Student: The target is GATA-type transcription activator N-terminal domain-containing protein.

Target sequence: MKRDIQNVPYGYEPPAEQRKGTLIFYDSFERTTDFELAVAAKTAADRRFTKFVLYPLHEETVRRMTREPVQSFYKREERLHEWKRDQGQSFITVENLEGKRKKYTPLDSALRHITDVYPSPYFLYVTPEMANQFAAFSSFEEWIVKLRLILSAAPANIHPRLEKFRHRWDVVGEE

Starting minibinder: GRSAAEIRALLERQAAEAERLIEQLGGVRTPEGQYLNWFLIFLYDAEDDDSEAIARQAEEYFREVLRLIQ

Predicted complex (target, then binder):
């Protein structure tokens, strides 16, 4: 529940909130290695997120975004559950919205579900390619002011809208 | 302004043209193919929006993409 802070002395800025809410790894996970999963999970832990959500895309969503062939949602989800079990960390969740929908899931629908289910604030952990694709959505500017991105690596080719909102994202390993 | 049906037809034609250009350019792995694919993502995300505002945005965006791939 959000409340205005009252009685804070003038000129005093409270320490940054320690709670980071939810980090969502939004990806197909078709080519994501165990090392890359571990880096994302470590990022979530190091930045004190209370939830780390793996959000696998349905193959119809992937087709519209990346155009690359991918295994079925079931196989990619099963692999993520196996990895999660090996980690033994309760804050890790595998989201199955797109498996239940069994069809293309627009970004707006995915983010509405995420904001309904998981605690705020929201950060998306994305590859540079996915960040550019996120910036390409017609709904991007509505969402980027409500959440932030963490890119798994520095982008080589940057969508103009991703650059316009540079203050809303950082790259893993950067301050 | 344009009717909802006219706007849907516009967006469908632009998507078809962008797809054709991607094929002519050899796919989406080049910068030019990436610009076209980003435009397609915009169109697919907007597919249920039949407003004049989205039509104008799509037209402006496609013109910019075509300029960039010259």
């Amino acid at each position: 529940m959000k409340r205005d802070i009252q009685n804070v002395p003038y000129g005093y800025e409270p320490p940054a909130e320690q709670r980071k809410g939810t980090l969502i790894f939004y990806d197909s996970f078709e080519r994501t290695t165990d090392f890359e999963l571990a880096v994302a999970a470590k990022t979530a832990a190091d930045r004190r997120f209370t939830k780390f959500v793996l959000y696998p895309l349905h193959e119809e969503t992937v087709r519209r975004m990346t155009r690359e062939p991918v295994q079925s949602f079931y196989k990619r989800e099963e692999r993520l559950h196996e990895w999660k079990r090996d980690q033994g960390q309760s804050f890790i969740t595998v989201e199955n919205l797109e498996g239940k929908r069994k069809k293309y899931t627009p970004l707006d629908s995915a983010l509405r579900h995420i904001t309904d289910v998981y605690p705020s604030p929201y950060f998306l952990y994305v590859t540079p390619e996915m960040a550019n694709q996120f910036a390409a959505f017609s709904s991007f500017e509505e969402w980027i002011v409500k959440l932030r991105l963490i890119l798994s690596a520095a982008p080589a080719n940057i969508h103009p809208r991703l650059e316009k909102f540079r203050h809303r994202w950082d790259v893993v390993g950067e301050e | 302004g344009r009717s909802a049906a006219e706007i849907r037809a516009l967006l469908e034609r632009q998507a078809a043209e962008a797809e054709r250009l991607i094929e002519q350019l050899g796919g989406v792995r080049t910068p030019e193919g990436q610009y076209l694919n980003w435009f397609l993502i915009f169109l697919y995300d907007a597919e249920d929006d039949d407003s004049e505002a989205i039509a104008r945005q799509a037209e402006e965006y496609f013109r910019e993409v075509l300029r960039l791939i010259q």

All structures and binding effects here are computed by a model, not measured. How does R29V+N37W in the binder fare?

Tutor: Predicted affinity falls sharply. The binder's Asn37, in helix 2, hydrogen-bonds to the backbone of target Met65, while its loop residue Arg29 has no steady partner. The mutant cannot be placed reliably. A bulky indole may not fit where the small amide sits, but either swap could be responsible. The starting design remains our reference.

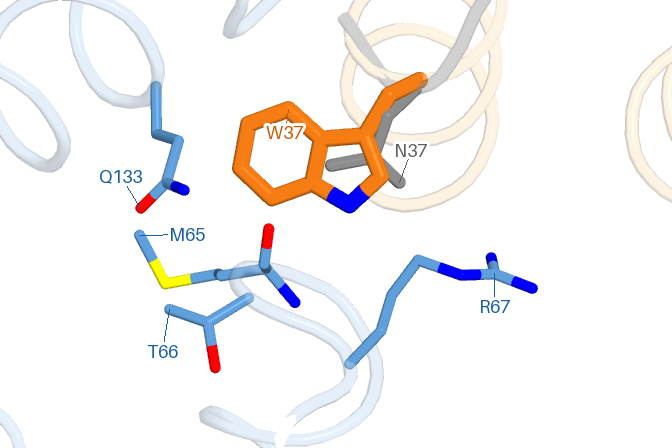
N37W is overlaid on the reference pose near target Met65 and Arg67, with the old side chain gray, the new one orange and target residues blue. Only one of the repeated predictions is pictured each time, with dashes for its possible hydrogen bonds; only those that persist from model to model count as bonds in the text.

Student: What about N37L+I41S+Y44Q?

Tutor: It ranks far lower, with no dependable binding mode. In the reference's helix 2, Ile41 nestles against target Met65, Gln133, Ala136 and Phe137, and Tyr44 lies against target Arg64. Serine and glutamine probably sacrifice nonpolar packing, and leucine lacks Asn37's hydrogen-bonding amide.

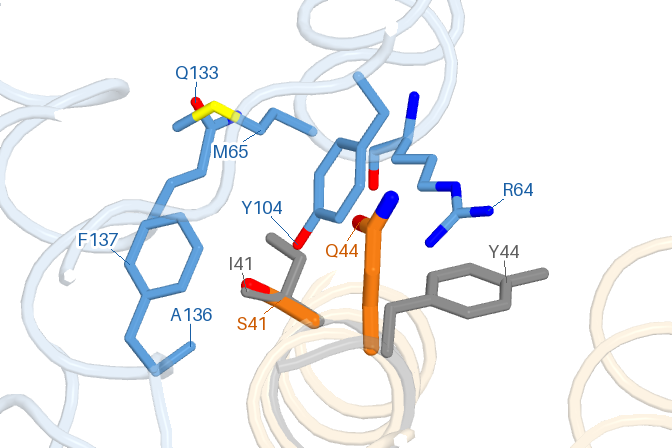
I41S and Y44Q are overlaid on the reference pose near target Arg64, Met65 and Phe137.

Student: And R29K+I54L?

Tutor: Predicted affinity is essentially unchanged, so the reference stays. Lysine keeps the loop's positive charge and, like arginine, has no lasting contact. In helix 3, Ile54 only grazes target Ser138, and leucine gives that up at no apparent cost.

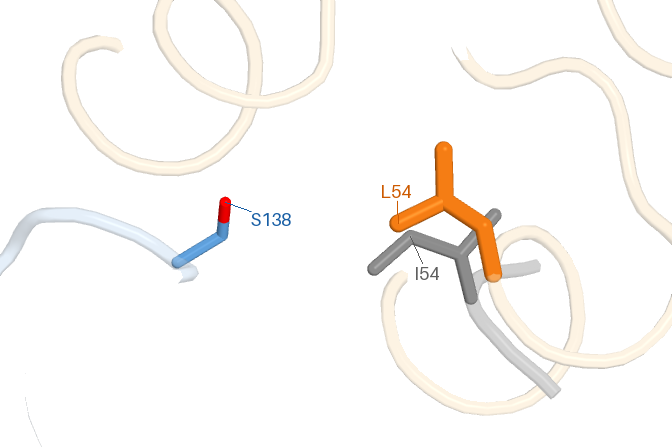
I54L is shown beside target Ser138.

Student: What does I22Y+W38S+D45V do?

Tutor: It is predicted to destabilize the complex severely, leaving its geometry uncertain. The binder's Trp38 normally rests against target Asn132, Ala136, Asn157, Ile158 and His159. Asp45, also in helix 2, touches target Phe137 and hydrogen-bonds to the side chains and backbones of Ser138 and Ser139. Serine cannot cover the first patch, and valine's side chain cannot bond to the second. Those losses seem likelier causes than replacing Ile22, which just brushes target Arg67.

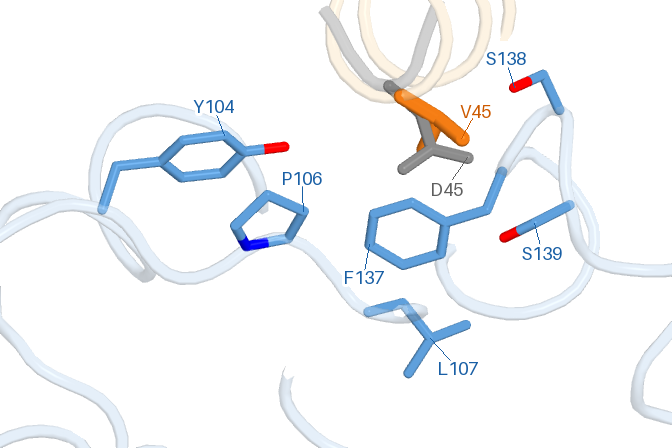
D45V is overlaid on the reference pose near target Phe137, Ser138 and Ser139.

Student: How about W38M+Y44W+D45Y?

Tutor: This mutant underperforms badly in silico and has no convincing placement. It alters three helix 2 contacts together: Trp38's broad packing, Tyr44's contact with target Arg64, and Asp45's bonds to the target serines. Losing the ring at 38 or the carboxylate at 45 is a plausible cause.

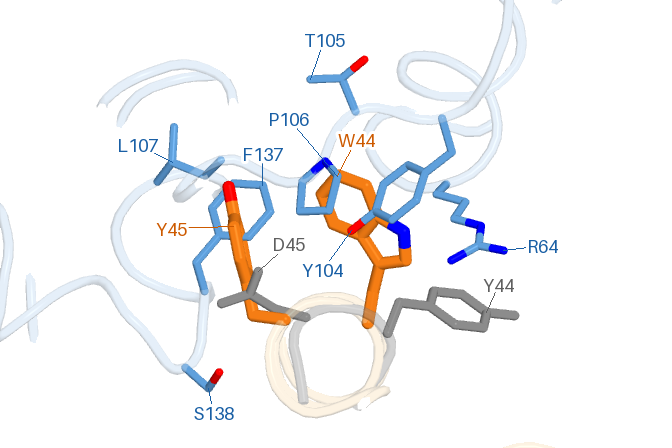
D45Y and Y44W are overlaid on the reference pose near target Arg64, Tyr104 and Ser138.

Student: What happens with R29N alone?

Tutor: It is a poorer predicted binder, and its pose is uncertain. Arg29 has no steady contact to explain this. Since lysine is tolerated and target Glu68 lies nearby, a positive charge here may provide some loose attraction.

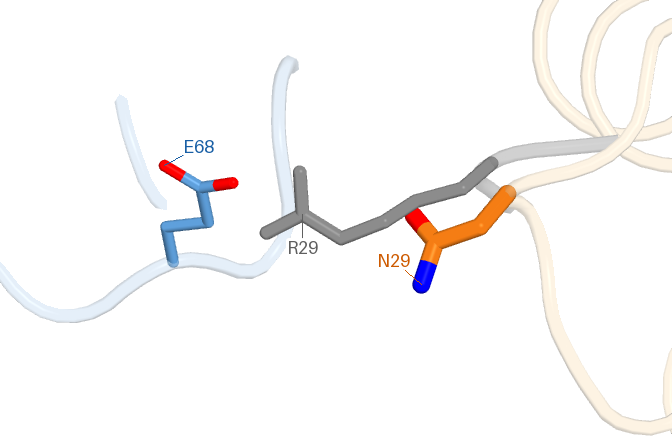
R29N is shown with target Glu68.

Student: And E19R+F42Y+D45V?

Tutor: Predicted affinity falls steeply, and no reliable complex emerges. Glu19, in binder helix 1, forms a salt bridge with target Arg67, so arginine would bring like charges together. Tyrosine adds a hydroxyl where Phe42 meets target Ser138, and valine again removes Asp45's carboxylate. Any of these could contribute.

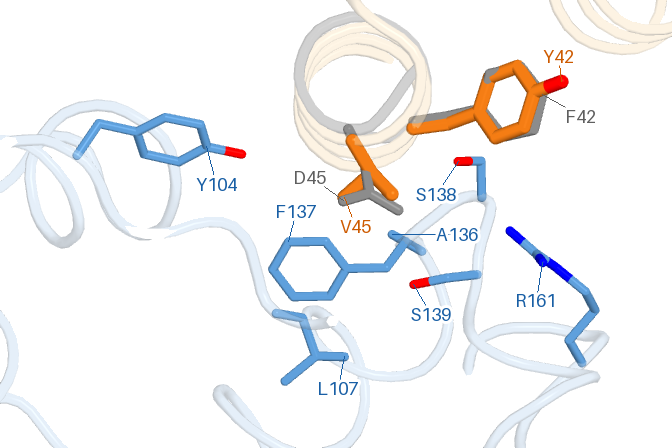
D45V and F42Y are overlaid on the reference pose near target Phe137, Ser138 and Arg161.

Student: What does Q57K do?

Tutor: Predicted affinity rises, and this mutant becomes the reference. Neither glutamine nor lysine at this helix 3 position holds a steady target contact in this comparison, so the contacts leave the gain unexplained.

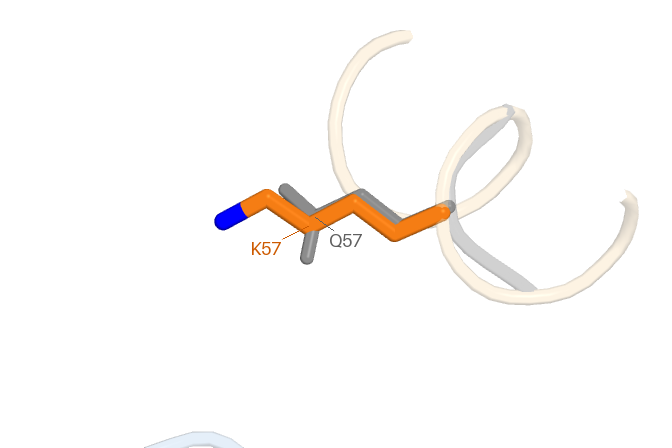
Q57K is shown with no target residue close enough to draw.

Student: How does R29E+E32R+D45H compare?

Tutor: It ranks much lower, without a trustworthy pose. The two charge reversals affect binder residues with no regular target partner. Histidine replaces Asp45's compact carboxylate with a largely neutral ring, which probably suits target Ser138 and Ser139 less well, though the reversals may also matter.

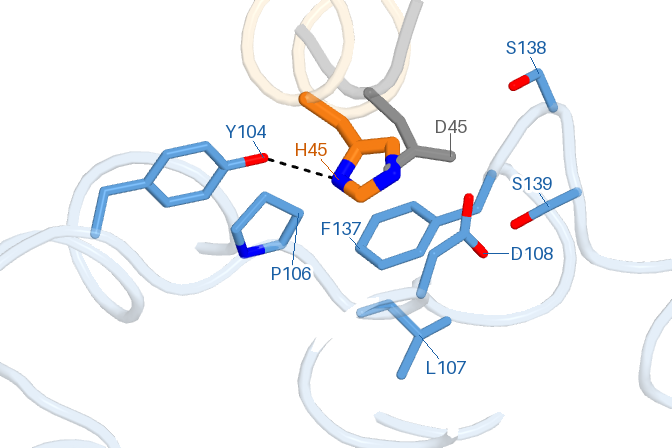
D45H is shown near target Phe137, Ser138 and Ser139.

Student: What about D45E by itself?

Tutor: It is a far poorer predicted binder, with an unresolved pose. Glutamate keeps the charge but adds a methylene. In this particular background, the extra reach may disturb the hydrogen bonds to target Ser138 and Ser139.

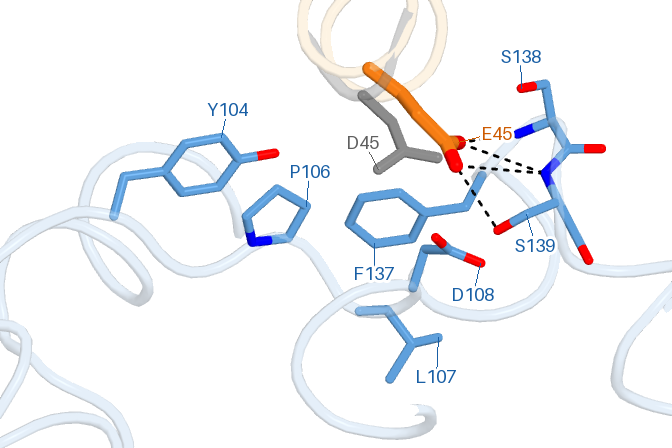
D45E is shown near target Tyr104, Ser138 and Ser139.

Student: And D45E+S51D?

Tutor: It underperforms the reference in silico. Here Glu45 does bond to both target serines, as aspartate does, and lies against Phe137 and Ser138. Binder loop position 51 has no steady contact before or after. Glutamate can therefore make these bonds, and the contacts don't account for the drop.

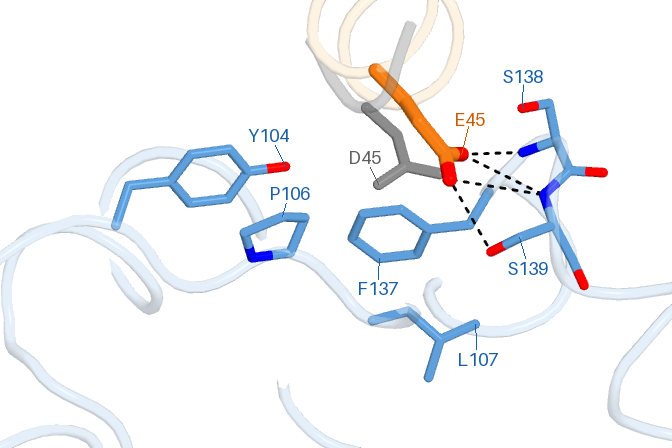
D45E is shown with target Phe137, Ser138 and Ser139.

Student: What comes of A46Y?

Tutor: The swap is predicted to destabilize the complex greatly, and the binder's placement becomes unclear. Ala46, in helix 2, only skims target Ser138. A large ring probably crowds this spot, next to Asp45's hydrogen bonds.

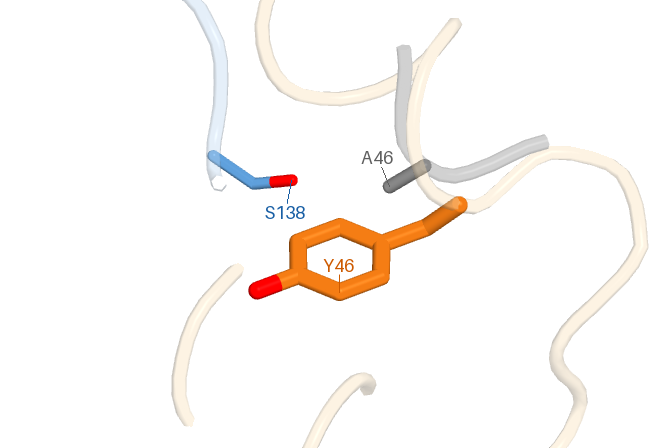
A46Y is shown beside target Ser138.

Student: And Y35L?

Tutor: Predicted affinity falls, with no well-defined pose. The binder's Tyr35, in helix 2, makes only glancing contact with target Asn157. Its ring or hydroxyl, both absent from leucine, may contribute more than that light touch suggests.

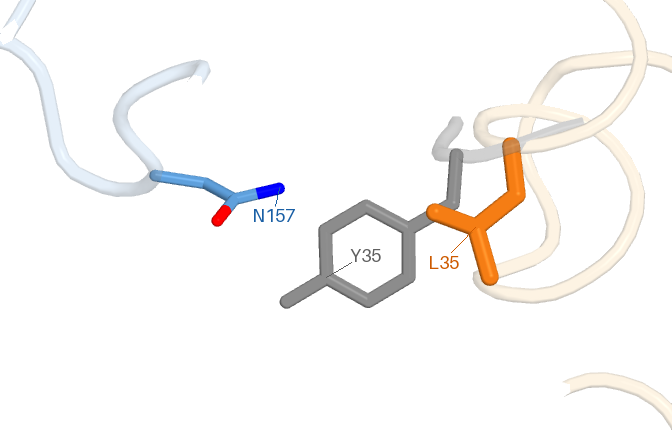
Y35L is shown beside target Asn157.

Student: How does A4P+Y44W+A46S do?

Tutor: It ranks higher, and all three swaps enter the reference. Trp44 lies against target Arg64 as tyrosine did, and its larger ring may suit arginine's flat, charged group. Ser46 stays small and still just grazes target Ser138. Position 4, early in helix 1, has no steady contact either way. No single swap can take the credit.

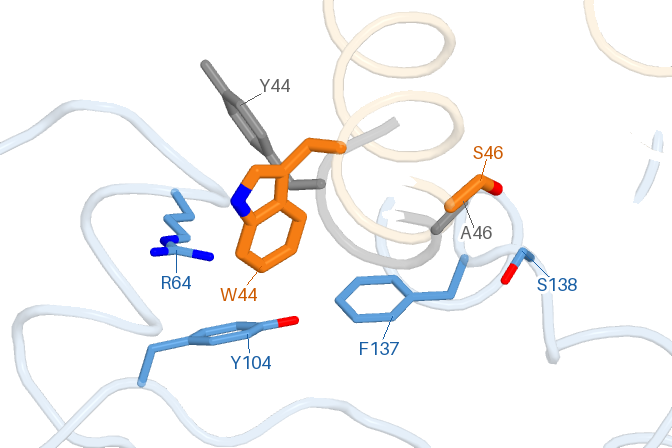
Y44W and A46S are shown with target Arg64 and Ser138.

Student: What about D45E+V65A?

Tutor: The pair is predicted to stabilize the complex and is carried forward. Glu45 keeps aspartate's contacts with target Phe137 and Ser138, and its backbone now hydrogen-bonds to target Arg64 and Tyr104. Binder Trp44 adds a backbone bond to target Arg64 and packing with Met65, while binder Glu47 settles against that same arginine. In exchange, binder Glu19 and Val28 lose hold of target Arg67, and binder Arg29 loses a salt bridge it had formed with target Glu68.

Position 65, in binder helix 3, has no steady contact as valine or alanine. Since D45E alone ranks far lower in the earlier background, its effect seems to depend on other residues, perhaps Ala65, Trp44 or Ser46.

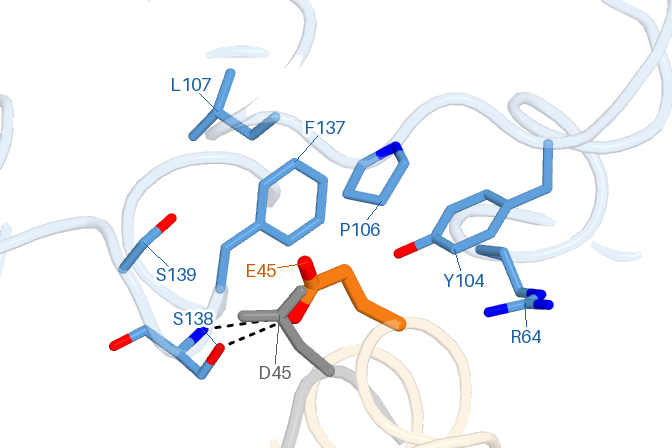
D45E is shown with target Arg64, Tyr104, Phe137 and Ser138.

Student: And L11R+E32Q+E47Q?

Tutor: This mutant outperforms the reference in silico and replaces it. In the binder loop, Gln47 still leans on target Arg64 but gives up the salt bridge. Positions 11 and 32 have no steady partners before or after. The backbone of binder Pro31 gains a bond to target Asn157, while Trp44 leaves target Met65. All three swaps make the binder less negative, but the contacts offer no clear cause.

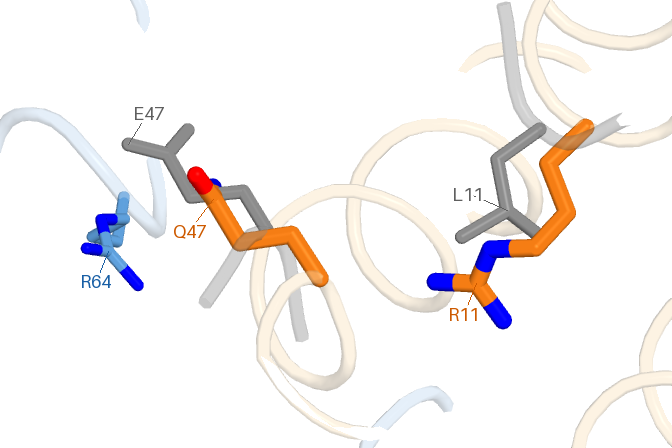
E47Q and L11R are shown with target Arg64.

Student: What does W38L+E45V+Y61W do?

Tutor: Predicted affinity falls a long way, and no credible pose remains. Leucine offers less surface than Trp38 to the target patch around Ile158, and valine's side chain cannot hydrogen-bond to target Ser138. Tryptophan also enlarges position 61 in helix 3, where tyrosine now rests against target Arg161. Their effects can't be separated.

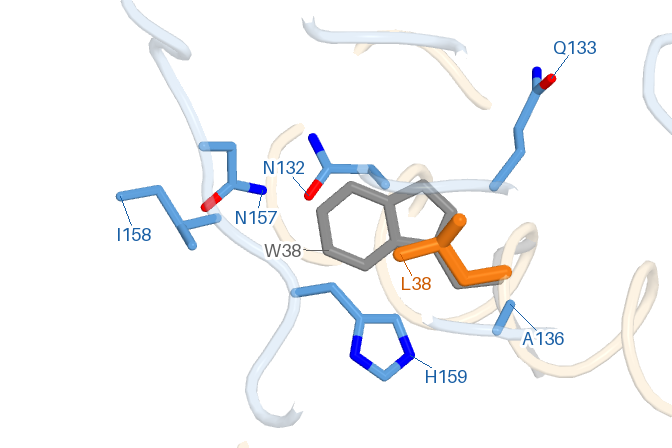
W38L is overlaid on the reference pose near target Asn132, Asn157, Ile158 and His159.

Student: How about E19D+Q34S+F42V?

Tutor: It ranks far lower and cannot be positioned with confidence. In the reference, Glu19 again pairs with target Arg67, Gln34 hydrogen-bonds to target Asn157, and Phe42 meets target Ser138. Each swap shortens a side chain, possibly putting its partner out of reach.

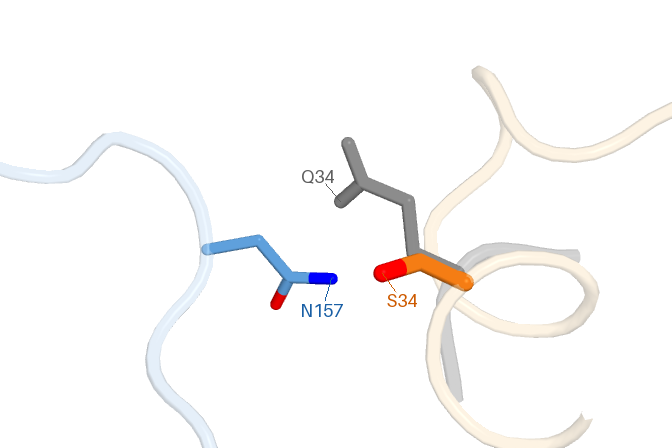
Q34S is overlaid on the reference pose beside target Asn157.

Student: Which design comes out best overall?

Tutor: The one carrying A4P+L11R+E32Q+Y44W+D45E+A46S+E47Q+Q57K+V65A. It is a far better predicted binder than the starting design, and its interface is modelled confidently.

Final sequence: GRSPAEIRALRERQAAEAERLIEQLGGVRTPQGQYLNWFLIFLWESQDDDSEAIARKAEEYFREALRLIQ

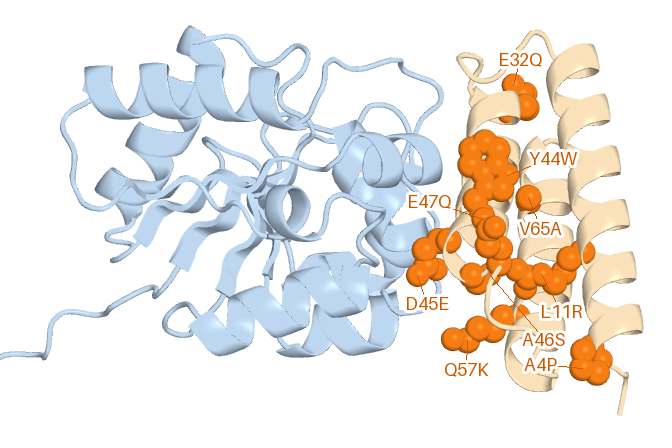
The whole final complex is shown with the target pale blue, the binder pale orange and side chains that differ from the start as orange spheres.

Student: So what does this target want from a binder?

Tutor: The predictions favor an interface built on helix 2. Its packing comes from Trp38 against target Asn132 and Asn157 through His159, Ile41 against target Gln133, Ala136 and Phe137, Phe42 against target Ser138, and an aromatic ring at 44 against target Arg64. An acidic side chain at 45 bonds to Ser138, with the choice of aspartate or glutamate depending on the rest of the binder.

Around that core, the best design has Gln34 and Tyr35 bonding to target Asn157, and Glu19 and Asn37 engaging target Arg67. From helix 3, Lys57 now reaches the backbone of target Ser138, while Tyr61, Glu64 and Leu68 cover target Pro160 and Arg161.

The predictions disfavor a bulky residue at binder position 46, leucine at 35 and losing the positive charge at 29. They also argue against shrinking Trp38 or Ile41 and against removing the acid at 45, although that evidence comes only from combined swaps.